# Designing a nanobody against a Rhodobacterales cupin protein

The target is a cupin domain-containing protein from Rhodobacterales. The site in question is built almost entirely from loops, and the binder is a nanobody, a single antibody variable domain.

Target sequence: MVETRKFTQSEWERFPDTWRGSLTGARMGTEITLAFYETDEIGIGPVLHTHPYAETFIVLDGNGRYQVGDQVIDATAGDVLIGPPDVPHKFWNLGPGRLRTVDVHHSPEWIQQDLETRD

Starting nanobody: EVQLVESGGGLVQPGRSLTLSCAASGFTSPANVMGWYRQAPGKQRELVAAITRRATFYADSVKGRFTISRDNAKNSIYLQMNSLRPEDTALYYCAAWDSPSSRRPDYWGQGTQVTVSS

Computed backbone of the complex, before any changes:
Amino acid sequence: MVETRKFTQSEWERFPDTWRGSLTGARMGTEITLAFYETDEIGIGPVLHTHPYAETFIVLDGNGRYQVGDQVIDATAGDVLIGPPDVPHKFWNLGPGRLRTVDVHHSPEWIQQDLETRD
Amino acid sequence: EVQLVESGGGLVQPGRSLTLSCAASGFTSPANVMGWYRQAPGKQRELVAAITRRATFYADSVKGRFTISRDNAKNSIYLQMNSLRPEDTALYYCAAWDSPSSRRPDYWGQGTQVTVSS
């Protein structure tokens, strides 16, 4: 049964005072998983990966470049992008300044296969 | 036991074509994602192409020249390499992702050498 709940940043962040972490659907009692991401390094972002479900990308601050399959799309604060199931994607900070995002995984579990590795 | 076996490598002249094959065995069902990597002497292994149930992906350096395809009935993937360049010279590896989540391929082949030279 889904209940009214609130989660604060201190409850989902991986390290104190960072916009990096997650809330799984299992933990929230819902059908989606939230991923919180930020970086102030230009050119840095998640490596190429894929999910067996769709993903919604929300840019909260800054500028990102998204590669979704064979399309390259630039996005800024307020933009929303959709990644279809099984289509490999990645994104990175274009700058200036930091990139801050929230990604909605259309799944209660985080399932991910990385196609690239970061050195 | 899952095994990936590449074939089809060889020595070819620039501008020619090759088709690489990768036969997979030991899977109970087709892998979620399969792909091709390559490693040139002195360089890091890089993703060349990947194929999922719905989509393909290509590295920028091969886009428009290489085509990945999959035959689920034969549990095989292929890499059609057209307009080959000396820079495509590398050991080519087949890879498969079968776990629900993984930071790297779960399985690798032994590799097949492609050499593009005059």
């Amino acid at each position: 049964m889904v209940e009214t709940r609130k989660f604060t940043q201190s409850e989902w962040e991986r390290f104190p005072d960072t916009w990096r972490g997650s809330l799984t659907g299992a933990r929230m009692g819902t059908e989606i998983t939230l991923a919180f991401y930020e970086t102030d390094e230009i050119g840095i972002g998640p490596v190429l990966h894929t999910h067996p479900y769709a993903e919604t990308f929300i840019v909260l601050d800054g500028n990102g470049r998204y590669q979704v399959g064979d399309q390259v799309i630039d996005a800024t604060a307020g933009d929303v992008l959709i990644g279809p199931p099984d289509v490999p994607h990645k994104f990175w900070n274009l700058g200036p300044g930091r990139l801050r995002t929230v990604d909605v995984h259309h799944s209660p579990e985080w399932i991910q296969q990385d196609l690239e590795t970061r050195d | 036991e899952v095994q990936l076996v590449e074939s089809g490598g060889g020595l070819v002249q620039p501008g020619r074509s090759l088709t690489l094959s990768c036969a997979a065995s030991g899977f109970t069902s087709p892998a979620n994602v399969m792909g091709w990597y390559r490693q040139a002497p002195g360089k890091q292994r890089e993703l060349v192409a990947a194929i999922t149930r719905r989509a393909t992906f290509y590295a920028d350096s091969v886009k428009g020249r290489f085509t990945i395809s999959r035959d689920n009935a034969k549990n095989s993937i292929y890499l059609q390499m057209n307009s080959l360049r000396p820079e495509d010279t590398a050991l080519y590896y087949c890879a498969a992702w079968d776990s629900p989540s993984s930071r790297r391929p779960d399985y690798w082949g032994q590799g097949t050498q492609v050499t593009v030279s005059s």

Residues are numbered sequentially along each chain, not by an antibody scheme. At the start, the nanobody's CDR2 loop meets target residues P85 to P88, including the acidic D86, while CDR3 runs along target Q112 to L115. Binder framework residues Y37 and L47 also reach L115.

All structures and changes in binding here come from computation, not experiment. Each round mutates the running best, initially the starting nanobody, and is compared with it.

## Round 1: A55G+S102Y

Binder A55, in CDR2, rests against target V87. Binder S102, in CDR3, makes backbone-to-backbone hydrogen bonds with target Q112 and D114.

The double mutant scores below the running best and is dropped. It has no reliable modelled position on the target. Glycine may loosen CDR2, or tyrosine may crowd the backbone pairing, but the two effects cannot be separated.

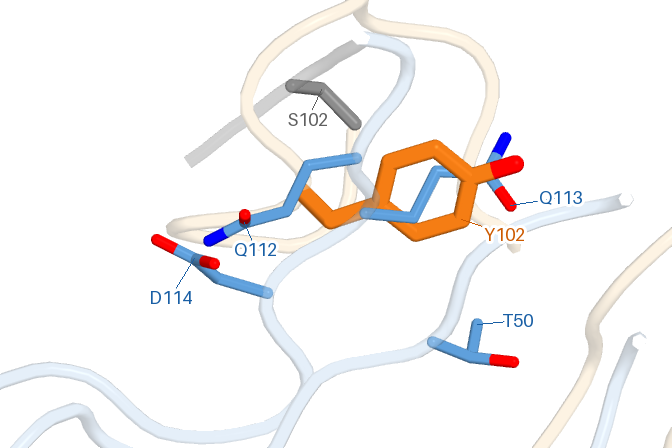
S102Y is overlaid on the earlier pose near target T50, Q112, Q113 and D114, with the old side chain gray, the new one orange and target residues blue. In every panel, a dashed line is a polar contact in that particular model; some don't hold up in repeat predictions, and the text doesn't count them.

## Round 2: V33I

In CDR1, binder V33 only grazes target T50, Q113 and L115.

Predicted binding is essentially unchanged, so valine stays. Isoleucine sits more snugly against Q113 and L115, but the extra methylene apparently adds too little to matter in this background.

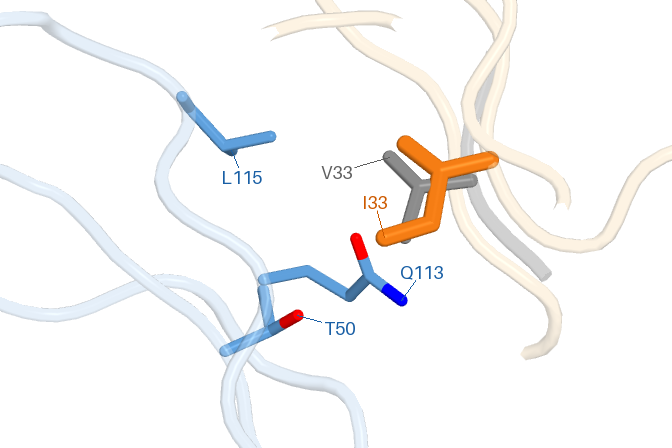
V33I is shown with target T50, Q113 and L115.

## Round 3: R54M

Binder R54, in CDR2, lies against target P85 and D86 and forms a salt bridge with the aspartate.

With methionine, predicted binding is weaker, and arginine is retained. The variant cannot be placed with confidence. Methionine is long and flexible but uncharged, so losing the attraction to D86 is a likely cause.

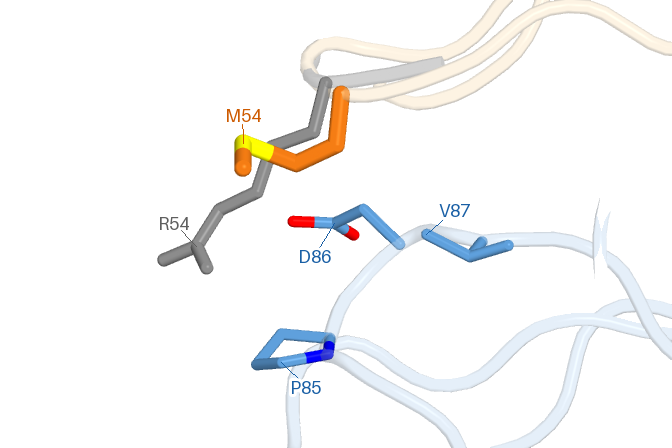
R54M is shown beside target P85, D86 and V87.

## Round 4: W97Y

Binder W97, in CDR3, presses against target Q113 and L115 and hydrogen-bonds to the backbone of target D114.

The variant scores level with the running best, which keeps its tryptophan. Tyrosine preserves those interactions and also leans on D114. Either aromatic side chain, each carrying a hydrogen-bond donor, seems able to do this job.

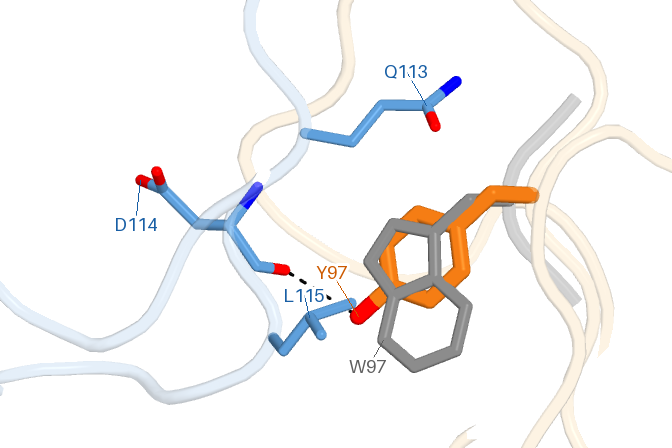
W97Y is shown with target Q113, D114 and L115.

## Round 5: A50I+S101D

Binder A50, in CDR2, makes glancing contact with target L115. Binder S101, in CDR3, hydrogen-bonds to the backbone of target Q112.

This pair scores below the running best and is discarded. Its contacts are uncertain. Isoleucine might be too bulky beside L115, and aspartate brings negative charge toward an acidic stretch of the target. Either or both could be responsible.

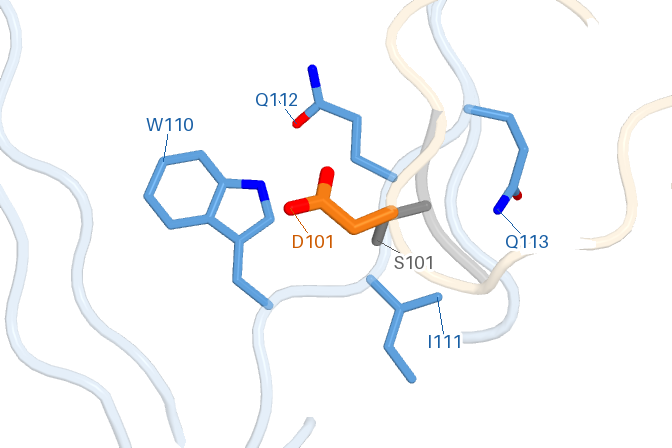
S101D is shown near target W110, I111, Q112 and Q113.

## Round 6: P100W

Binder P100, in CDR3, brushes target I111, Q112 and Q113.

Predicted binding weakens, and the mutation is not kept. No dependable pose emerges. Tryptophan may simply be too large for the space between this loop and the target.

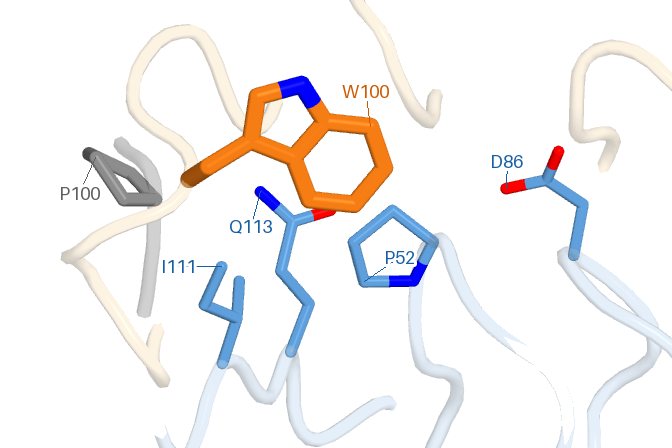
P100W is shown with target P52, D86, I111 and Q113.

## Round 7: S102E

This time binder S102, whose backbone pairs with target Q112 and D114, changes alone.

The mutant scores below the running best, still the starting nanobody. Its placement is unresolved. Glutamate could be repelled by D114, though a preference for a small residue would also fit this result and the tyrosine in round 1.

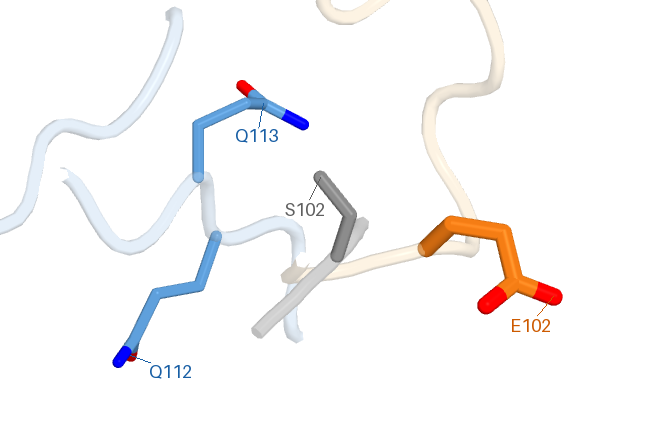
S102E is shown beside target Q112 and Q113.

## Round 8: N32Y+P100H

Binder N32, in CDR1, makes only faint contact with target Q113. Binder P100 sits just within reach of target I111, Q112 and Q113.

Predicted binding is far stronger, and the double mutant becomes the running best. Y32 lies against target P52 and Q113, and H100 against I111, while binder S101 loses its hydrogen bond to the Q112 backbone. The rings plausibly fill space that was loosely occupied, but this round alone cannot divide the credit.

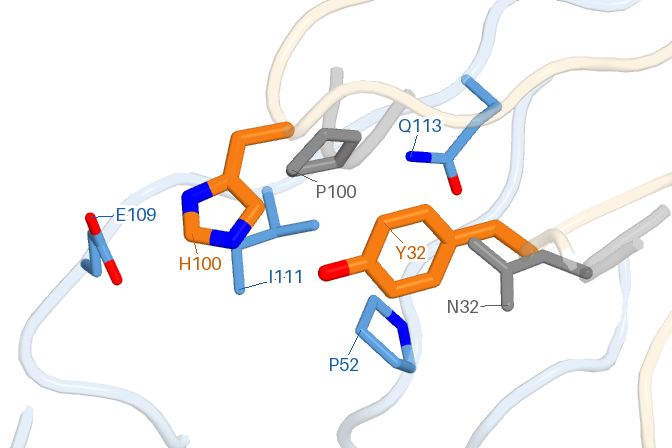
N32Y+P100H is shown with target P52, E109, I111 and Q113.

## Round 9: S101L

In the running best, binder S101 no longer has any lasting contact with the target.

The leucine variant scores above the running best and replaces it. L101 makes no consistent contact either, although the salt bridge from binder R54 to target D86, seen in the starting model, reappears. An indirect effect on loop shape is possible, but the local contacts do not explain the gain.

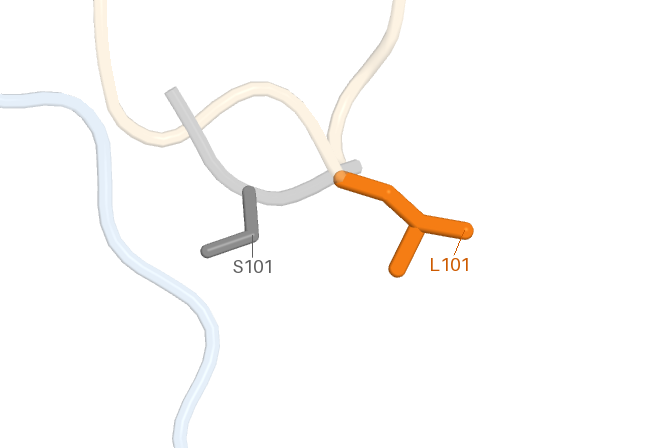
S101L is shown with the old binder overlaid on the new pose and no target residue close enough to draw.

## Round 10: A50W

The methyl group of binder A50 now rests against target L115.

With tryptophan, the design scores far below the running best, so alanine remains. The model offers no trustworthy arrangement of the complex. A large ring probably cannot fit here, an inference consistent with the weaker prediction for the pair containing A50I.

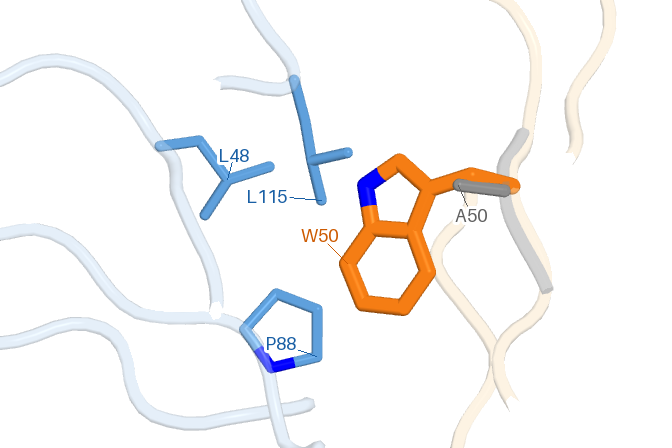
A50W is shown with target L48, P88 and L115.

## Round 11: V33I

The mutation from round 2 returns, now alongside Y32, H100 and L101. Binder V33 lightly touches target Q113 and L115.

This time predicted binding is stronger, and I33 joins the running best. Isoleucine settles against Q113. Perhaps neighboring Y32, which meets the same glutamine, makes the extra bulk useful. A mutation that is neutral in one background can matter in another.

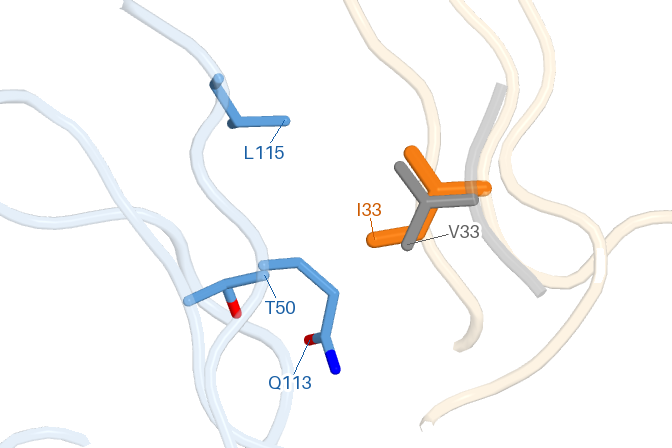
V33I is shown in this later background with target T50, Q113 and L115.

## Round 12: Y32F

Binder Y32 now hydrogen-bonds to target D86 while lying against target Q113. Phenylalanine lacks only its hydroxyl.

The two designs score about alike, and tyrosine stays. F32 keeps the Q113 contact without the hydrogen bond, suggesting that the ring matters more than the hydroxyl.

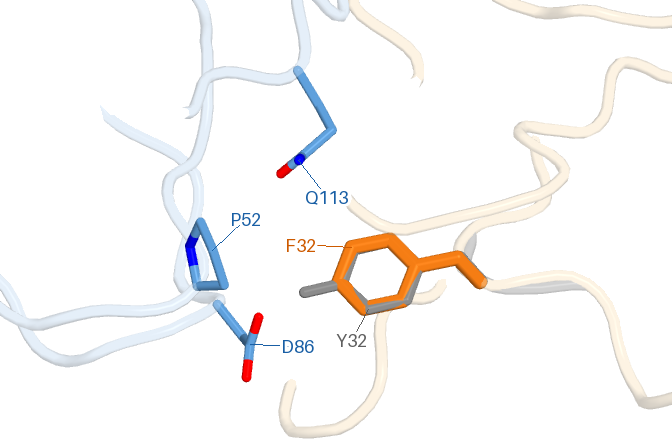
Y32F is shown with target P52, D86 and Q113.

## Round 13: H100P

Binder H100 rests on target I111, and its backbone hydrogen-bonds to target Q113. This mutation restores the original proline.

Predicted binding holds roughly steady, and the running best keeps histidine. Proline retains the backbone hydrogen bond but gives up the close contact with I111. Histidine thus looks dispensable, which points to N32Y as the likelier source of the gain in round 8, although the background has since changed.

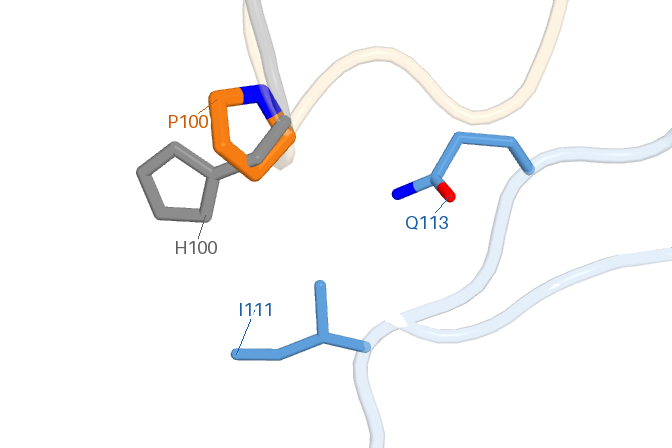
H100P is shown beside target I111 and Q113.

## Round 14: I33H

Binder I33, which sits against target Q113, is exchanged for a polar ring.

The variant scores on a par with the running best and is not adopted. H33 keeps the Q113 contact and hydrogen-bonds to target T50. Elsewhere, binder L47 gains contact with target L115, while binder R53 loses its packing against target D86 and binder R54 loses its salt bridge. These gains and losses may cancel.

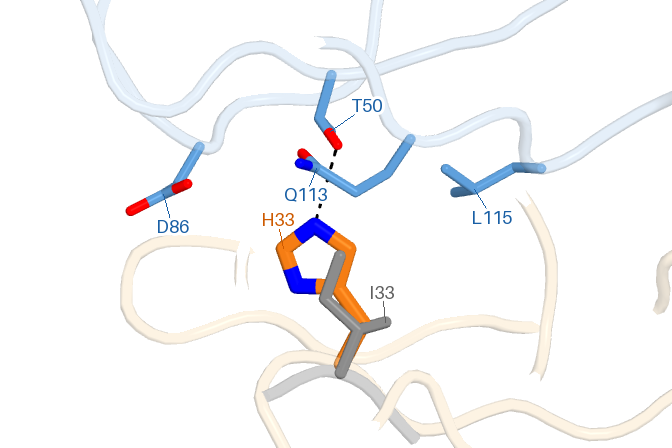
I33H is shown with target T50, D86, Q113 and L115.

## Round 15: T52Y

Binder T52, in CDR2, hydrogen-bonds to the backbone of target D86 and nestles against target P88.

Predicted binding is far weaker, so threonine is kept. The mutant's position on the target is uncertain. Tyrosine carries its hydroxyl much farther from the backbone, so it probably both forfeits the hydrogen bond and crowds the target loop.

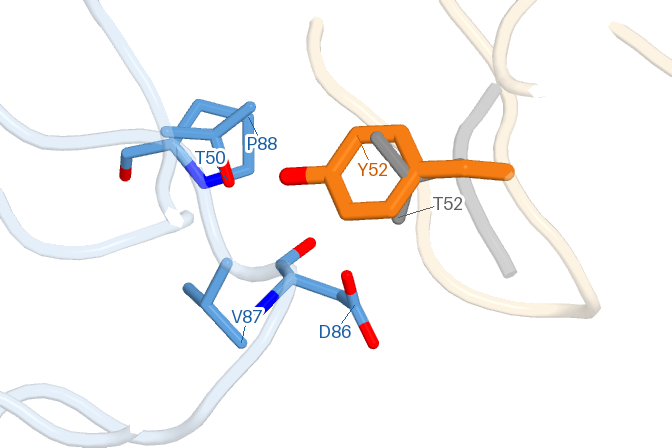
T52Y is overlaid on the earlier pose with target T50, D86, V87 and P88.

## Round 16: S99T

Binder S99, in CDR3, has no persistent target contact in the running best.

There is no appreciable change in predicted binding, and serine stays. Threonine does not engage the target steadily either, which may be why its added methyl is tolerated.

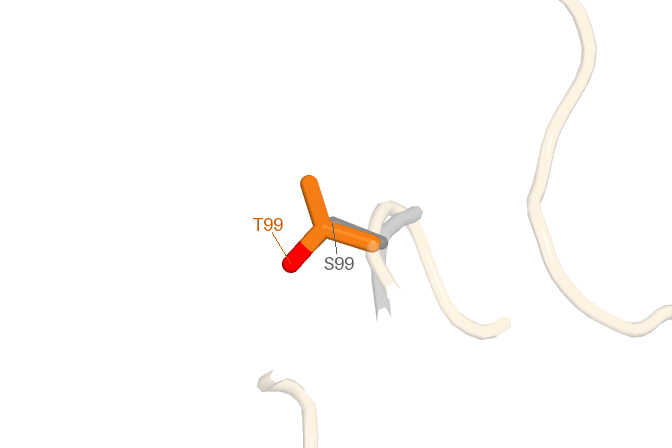
S99T is shown with no target residue near enough to draw.

## The resulting design

The overall best carries N32Y+V33I+P100H+S101L. It scores far above the starting nanobody, and its interface is modelled with confidence.

Final nanobody: EVQLVESGGGLVQPGRSLTLSCAASGFTSPAYIMGWYRQAPGKQRELVAAITRRATFYADSVKGRFTISRDNAKNSIYLQMNSLRPEDTALYYCAAWDSHLSRRPDYWGQGTQVTVSS

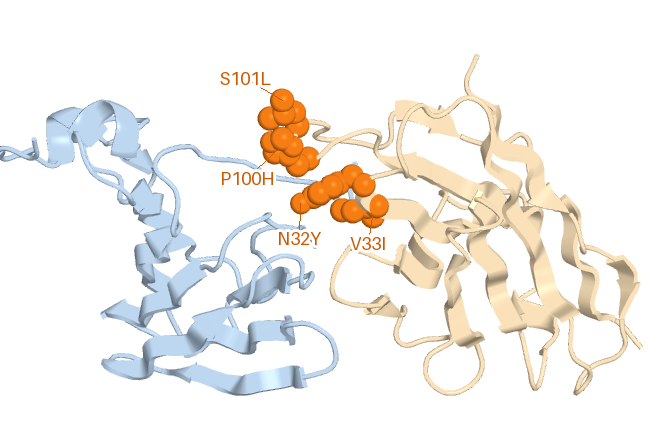
The whole complex is shown with the target pale blue, the binder pale orange and the side chains of N32Y+V33I+P100H+S101L as orange spheres.

## What this target wants from a binder

Around target D86, the predictions favor positive charge and a close fit. Binder R53 and R54 form salt bridges with the aspartate, and compact T52 hydrogen-bonds to its backbone. Nearby, binder A55 meets target V87, and binder F57 covers target L48, Q67 and P88.

Around target Q113 and L115, the predictions favor an aromatic ring at binder position 32, isoleucine or histidine at 33 alongside that ring, tryptophan or tyrosine at 97, and a small residue at 50. Binder Y37 hydrogen-bonds to the L115 backbone, and binder R103 and R104 form salt bridges with target D114, though no round tests these residues. Position 100 accepts histidine or proline, and 99 serine or threonine. Leucine is favored at 101 for unclear reasons.

The predictions argue against bulky rings at binder positions 50 and 52 above all, and also against tryptophan at 100, glutamate at 102 and removing the positive charge at 54.